Sequence changes in a nanobody against replication factor A protein 3

The target is replication factor A protein 3 from Sistotremastrum, possibly a single domain of it.

Target sequence: MATTATPVFPTDTRVTGDMLADFVGERVRIVGKVSQIDTQTASLRLGDNELVDLKLSEGVVITDSIIEVVGILEARRVLRVDRLLNMGEDEGVIEISDKTTRLMHKPQFANMFGSMYGDHPARYARAVRAETDEARSQS

Starting nanobody, numbered sequentially along the chain: EVQLVESGGGLVQAGGSLRLFCAASGFISGVLLSAWLRQAPGKRREWVALILFAGRTEYADSVKDRFTISRDNAKNTVSLQMNSLKPEDTAIYFCARLLEDESLLWGQGTQVTVSS

Predicted starting complex, target first:
């Protein structure tokens, strides 16, 4: 269906660490604890304790240990950052972010979040595989 | 069961503004996100705005820069400021809240009608 205009801004999808493999090449949004800050790089520890290498763009300023970053996931553990939000020092933010993100991706909430999360092809394919594997293990 | 109640809807001319409010009928804890959605006649319900942990907000492209979602934790309310309204914004507007226990609360909706 054609609209009056196609959006010109890239969309992004909130994901957790265990979803990253399905989103390589996509613009994602993740939350974690930053460390090992260098001139153009940093390390981000996600809620599953995996590390993601951040390639930082000019003008990005990290002031907090907890950050949210948006960018293109160039490889499973490599993110080229184009937006960053400093989110304070409370690691509990990571847990809440992960819980919220996981719920937003669940199929039963697709009619609420479908335009943002529920219609992503990788998410649907992963949900179908999980249901099939579960059925095989029980039968 | 706790219900969400929307208010502030009505008839407004194109270019006008409205502010919608969403209040809970009782105590709610563990709110992960709050949202506004809308449904025009004959169309699917569509996402409009959401407010998440740490005050993060996200907007549908069709309303970005015209609508603002905000939260008043003291009053346990969520509001939607709608500016520069267009006839295509005519819809029933619903608020929703997603809780930590996976409960999804919905309001009954409030009508917004934008005349040309």
């Amino acid at each position: 269906m054609a609209t009056t205009a196609t959006p010109v801004f890239p969309t992004d999808t909130r994901v957790t660490g265990d979803m990253l493999a399905d989103f390589v090449g996509e613009r994602v949004r993740i939350v974690g604890k930053v460390s090992q800050i260098d001139t153009q790089t940093a390390s981000l520890r996600l809620g599953d304790n995996e590390l993601v290498d951040l390639k930082l763009s000019e003008g990005v300023v990290i002031t907090d240990s907890i950050i949210e970053v948006v960018g293109i996931l160039e490889a499973r553990r490599v993110l080229r950052v184009d937006r960053l939000l400093n989110m304070g020092e409370d690691e509990g933010v990571i847990e809440i972010s992960d819980k919220t993100t996981r719920l937003m991706h669940k199929p039963q909430f697709a009619n609420m979040f479908g335009s943002m999360y529920g219609d992503h092809p990788a998410r649907y394919a992963r949900a179908v595989r999980a249901e099939t594997d579960e059925a095989r293990s029980q039968s | 069961e706790v219900q969400l109640v929307e208010s502030g809807g009505g008839l407004v001319q194109a270019g006008g503004s409205l502010r919608l409010f969403c209040a809970a009928s009782g105590f709610i804890s563990g709110v992960l996100l709050s949202a506004w959605l809308r449904q025009a006649p004959g169309k699917r319900r569509e996402w409009v705005a959401l407010i998440l942990f740490a005050g993060r907000t996200e907007y549908a492209d069709s309303v970005k820069d015209r609508f603002t979602i905000s939260r008043d934790n003291a009053k346990n309310t969520v509001s939607l400021q709608m500016n520069s309204l267009k006839p295509e914004d005519t819809a029933i507007y619903f608020c929703a809240r997603l809780l930590e226990d996976e409960s999804l609360l919905w309001g009954q909706g409030t009508q917004v009608t934008v005349s040309s």

All structures and outcomes here are model predictions, and none has been tested by experiment.

Variant 1. L32D and F53L alter CDR1 and CDR2. Binder L32 packs against target K99, T100 and L103, and binder F53 against target R14, V31, M87, I96, S97 and T100. With both installed, the nanobody is predicted to be a far inferior binder. No reliable pose emerges, perhaps because a charge and a smaller side chain disrupt largely nonpolar packing.

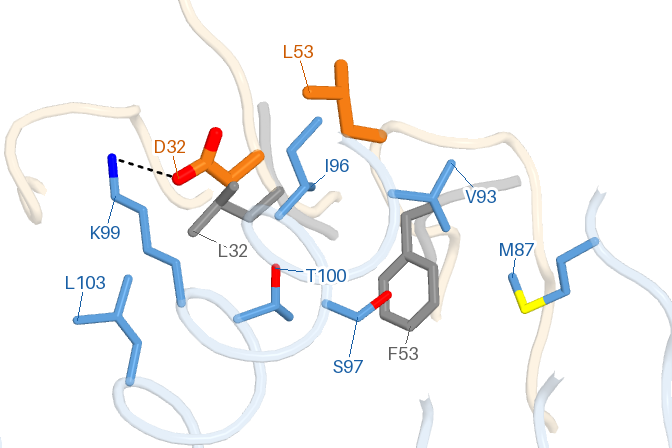
L32D and F53L near target M87, I96, T100 and L103, with old side chains gray, new ones orange and target residues blue. Dashes in these pictures mark polar contacts in a single prediction; the text counts only contacts that most of the models share.

Variant 2. E58G removes a CDR2 salt bridge to target R14, while L98F enlarges a CDR3 residue lying against target L103, F109 and F113. The predicted result is a large regression from the parent sequence. The complex cannot be modelled confidently; the lost charge pair or crowding could be responsible.

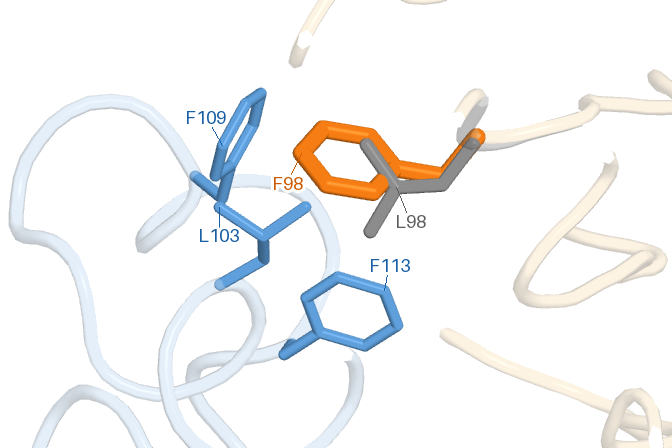
L98F, overlaid on the parent pose, near target L103, F109 and F113.

Variant 3. F53N alone replaces the ring resting on the target patch around M87 and I96. Carrying it, the nanobody is expected to bind far worse than the parent sequence. Its placement becomes uncertain, suggesting that a short polar side chain cannot cover this patch.

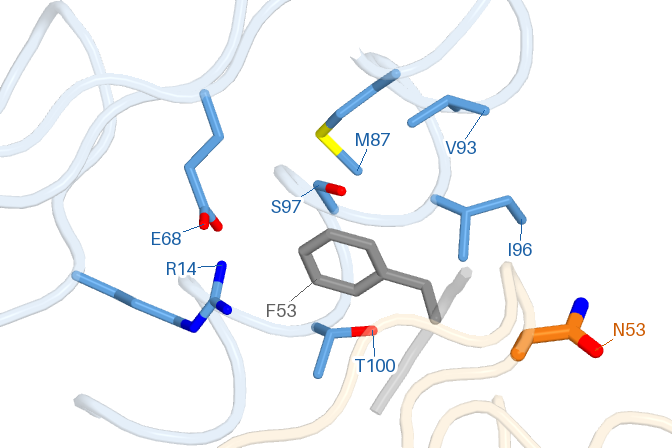
F53N near target R14, M87, I96 and T100.

Variant 4. L33F and R56K are combined. Binder L33 touches target M104 and F113. Binder R56 pairs with target E68 and packs on L85, but lies near the target's positive R14, R29 and R83. The changes are predicted to make a far inferior binder. No dependable pose results. The ring may be too bulky, and lysine would retain any repulsion.

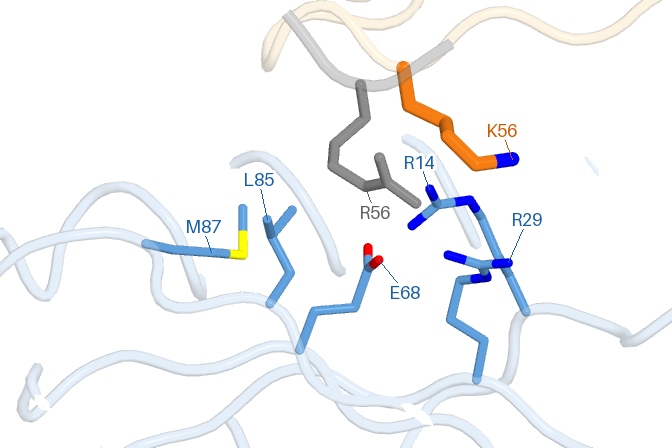
R56K near target R14, R29, E68 and L85.

Variant 5. L32E and L33W replace both CDR1 leucines, which lie against target K99, T100, L103, M104 and F113. The model indicates a large step back from the parent sequence. It finds no convincing pose, plausibly because this helical surface accommodates added charge or bulk poorly.

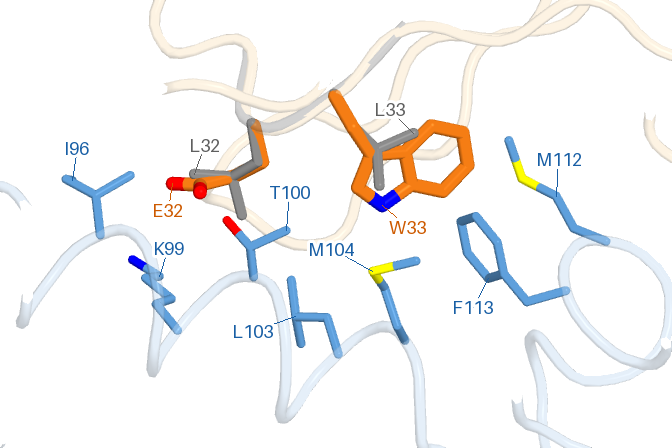
L32E and L33W, overlaid on the parent pose, near target T100, L103, M104 and F113.

Variant 6. L104A shortens a CDR3 side chain that touches target F109 and M112. Carrying it, the nanobody is predicted to bind far better than the parent sequence. Alanine keeps only the F109 contact, while binder L33 gains target T100 and binder F53 gains target V93. Less bulk probably lets the interface settle more favorably. L104A is carried forward.

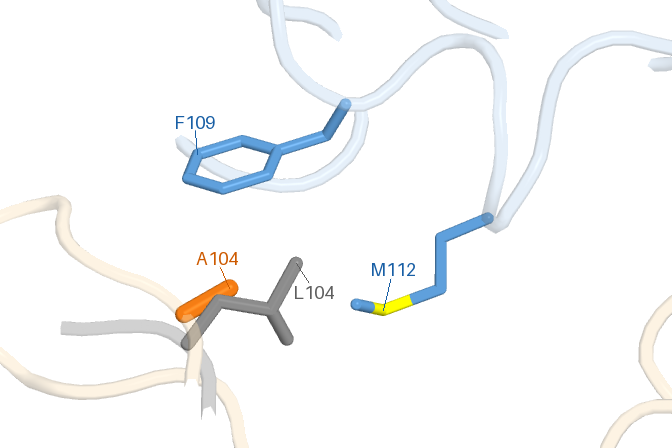
L104A near target F109 and M112.

Variant 7. L33F enlarges the residue against target T100, M104 and F113, and F53V shrinks the one against target R14, M87, V93, I96 and S97. Together they give a far inferior binder in the prediction. The pose is unresolved, and either crowding at 33 or lost coverage at 53 could explain it.

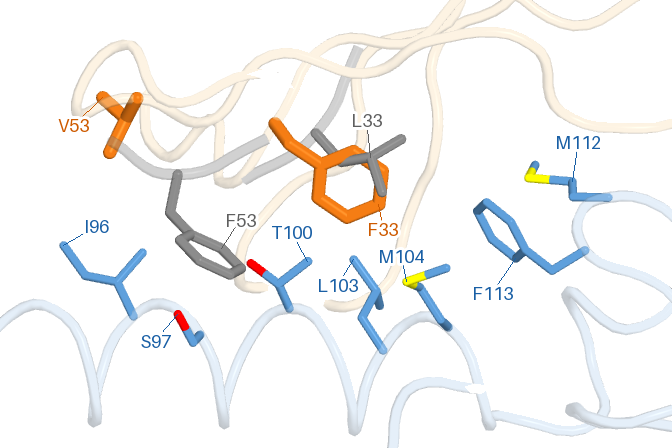
L33F and F53V near target I96, T100, M104 and F113.

Variant 8. L99A and E102D shorten CDR3 residues. Binder L99 only grazes target L103, while binder E102 packs on target L103 and K106 and forms a salt bridge with the latter. The computed outcome is essentially no change from the parent sequence, which is retained. Aspartate loses L103 but keeps the salt bridge, which may be the more useful contact.

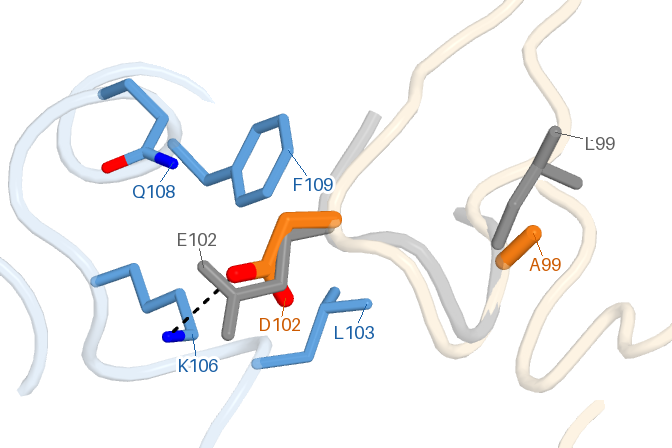
L99A and E102D near target L103, K106 and F109.

Variant 9. L52R changes a CDR2 residue in marginal contact with target R14 and T100. With arginine there, the nanobody is expected to bind far worse than the parent sequence. It hydrogen bonds to target T101 and the S97 backbone, but brings positive charge beside R14, and binder L32, W47 and F53 lose some packing. Repulsion and displacement probably outweigh the new bonds.

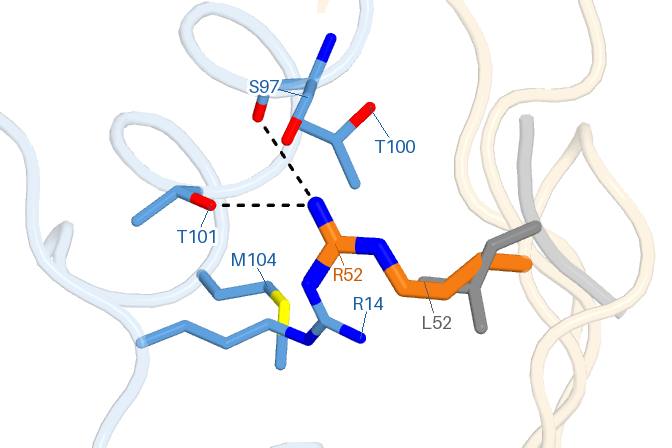
L52R near target R14, S97, T100 and T101.

Variant 10. R56N is paired with S103V in CDR3. Binder R56 bridges to target E68 and packs on L85 and M87, close to R14 and R29; binder S103 just brushes target F109. The pair is predicted to yield a superior binder. Asparagine hydrogen bonds to E68 and keeps M87, while valine stays peripheral. Binder L52 gains packing on target R14, and binder A54 replaces F53 against target V93. Relief of repulsion is a likely reason, although neither change is isolated. Both are carried forward.

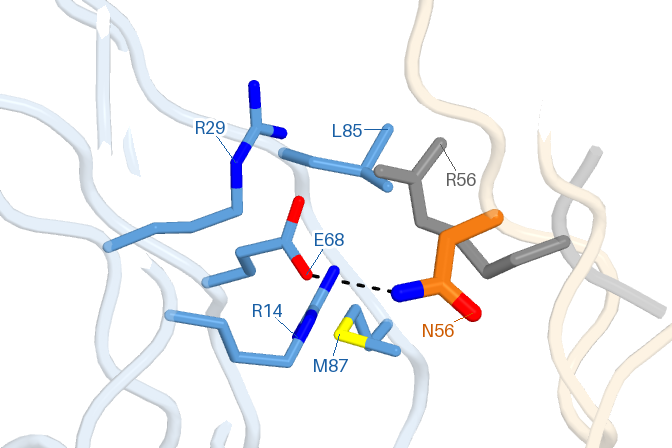
R56N near target R14, R29, E68 and M87.

Variant 11. Y59R alters a CDR2 residue with no stable target contact. E102I replaces a glutamate that packs on target L103, pairs with K106 and hydrogen bonds to Q108. The prediction is a regression from the parent sequence. Binder R59 remains unengaged, and I102 packs on target L103 and F109 without the polar bonds. Binder R44 also loses its salt bridge to target D119. The added packing apparently fails to compensate.

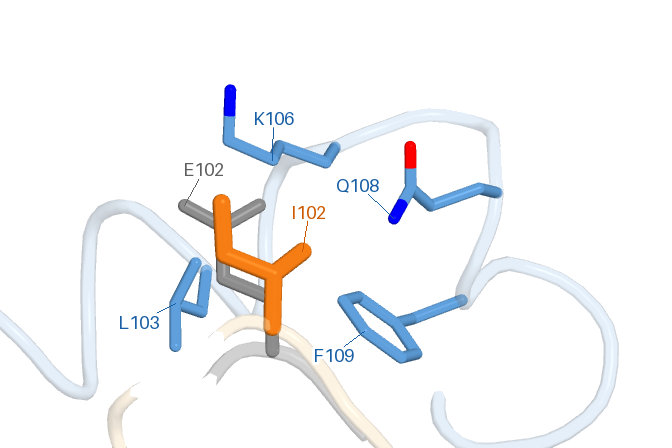
E102I near target L103, K106, Q108 and F109.

Variant 12. L52A and T57S trim CDR2, where L52 packs on target R14 and T57 lightly touches target R29. Carrying both, the nanobody is modelled as binding far worse than the parent sequence. Alanine scarcely reaches R14, serine stays marginal, and binder A54 loses target V93. The loop may need more support than these small residues provide.

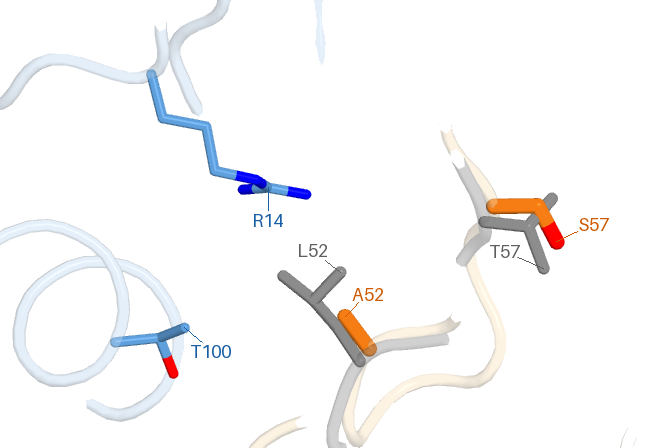
L52A and T57S, with target R14 and T100.

Variant 13. L32Q changes a residue now packed on target T100, and A96I enlarges a CDR3 residue against target M112. With these installed, a far inferior binder is predicted. Glutamine hydrogen bonds to T100 and adds packing on K99 and L103, but isoleucine only skims M112 and F113. Binder R44 and W106 lose target D119 and N111, respectively, so bulk at 96 may push this edge apart.

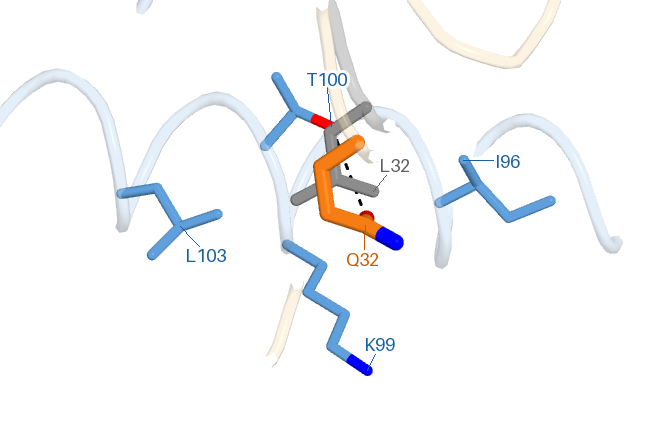
L32Q near target K99, T100 and L103.

Variant 14. L52Q and A96Y replace the binder residues packed on target R14 and M112, respectively. The computed result is a large regression from the parent sequence. No trustworthy pose is obtained. Tyrosine may not fit where alanine sits, though glutamine could also contribute.

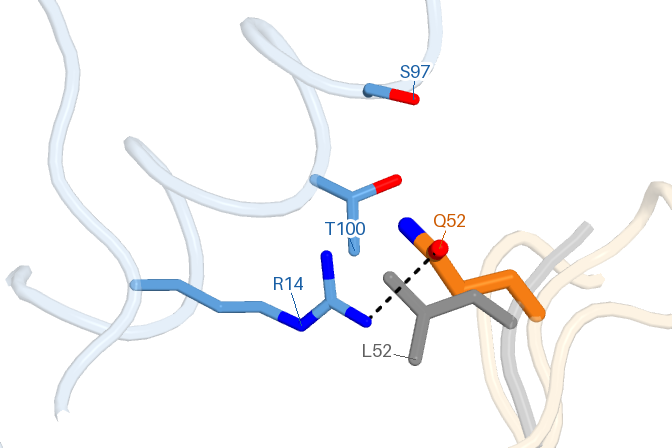
L52Q near target R14, S97 and T100.

Variant 15. L52H and F53R change CDR2 neighbors, with L52 against target R14 and F53 now packing only on target I96. Carrying them, the nanobody is predicted to bind better than the parent sequence. Histidine both packs on R14 and hydrogen bonds to it, probably helped by being compact and largely uncharged. Arginine keeps the I96 contact, presumably through its long aliphatic stem. Their contributions cannot be separated, and both are carried forward.

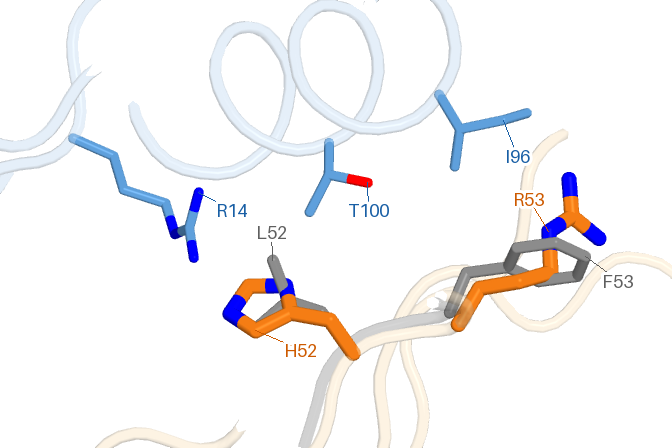
L52H and F53R near target R14, I96 and T100.

Variant 16. E58N neutralizes a residue that forms salt bridges with target R14 and R29, while lying near the target's negative D12. The change is expected to produce an inferior binder. Asparagine hydrogen bonds to R14 and still packs on R29, but the charge pairs seem to be worth more than any relief near D12.

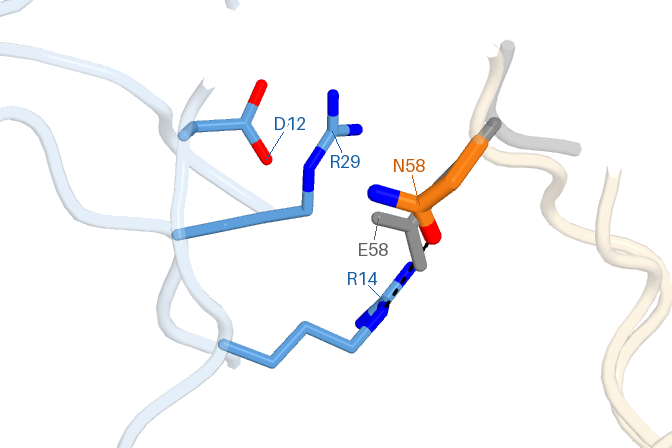
E58N near target D12, R14 and R29.

Variant 17. L33I reshapes the side chain against target T100, M104 and F113, and T57P replaces a residue grazing target R29. The prediction is a large decline from the parent sequence. Isoleucine keeps the same partners, but proline makes no steady contact, and binder A54 and N56 lose target V93 and M87. Proline may distort CDR2, although its effect is not isolated.

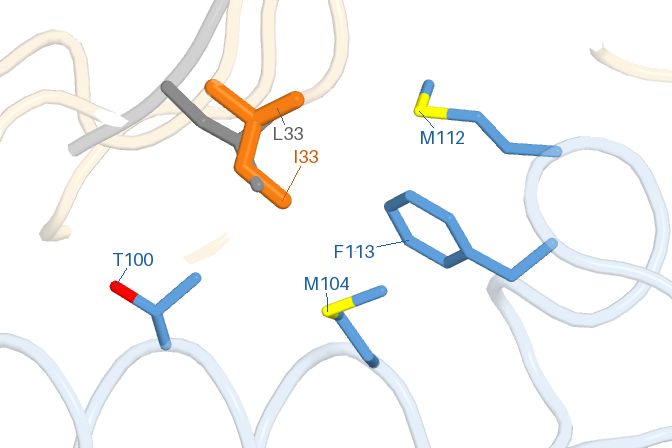
L33I near target T100, M104 and F113.

The best design overall is variant 15, carrying L52H, F53R, R56N, S103V and L104A. Its interface is modelled with confidence, and it is predicted to bind far better than the starting nanobody.

Final sequence: EVQLVESGGGLVQAGGSLRLFCAASGFISGVLLSAWLRQAPGKRREWVALIHRAGNTEYADSVKDRFTISRDNAKNTVSLQMNSLKPEDTAIYFCARLLEDEVALWGQGTQVTVSS

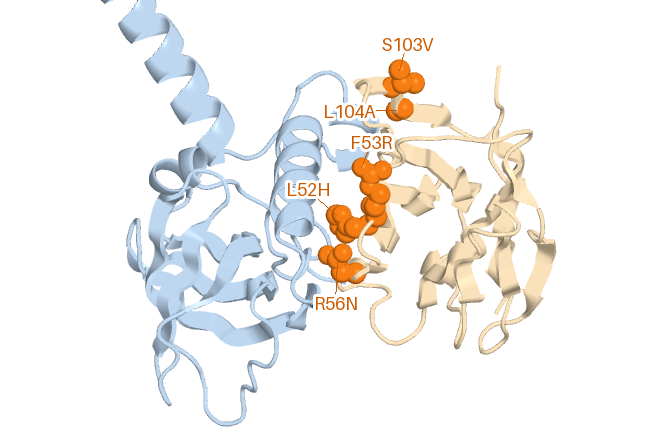
The whole final complex, with the target pale blue, the binder pale orange and side chains that differ from the start as orange spheres.

Against the target's helical surface from T100 to F113, the predictions favor leucines at binder 32, 33 and 98, and small residues at 96 and 104. Variants adding polarity at 32 or bulk at 33, 96 or 98 all fare poorly, though always alongside a second change. An acid at binder 102, either glutamate or aspartate, suits target K106.

Around target R14 and R29, the predictions favor glutamate at binder 58, histidine at 52 and neutral asparagine at 56, which still bonds to target E68. Binder 53 appears to need a large side chain against target I96: phenylalanine, or arginine when paired with H52. They disfavor arginine at 52, shrinking 52 or 53, and possibly proline at 57. Extra contacts at one position appear to offer little when packing elsewhere is lost.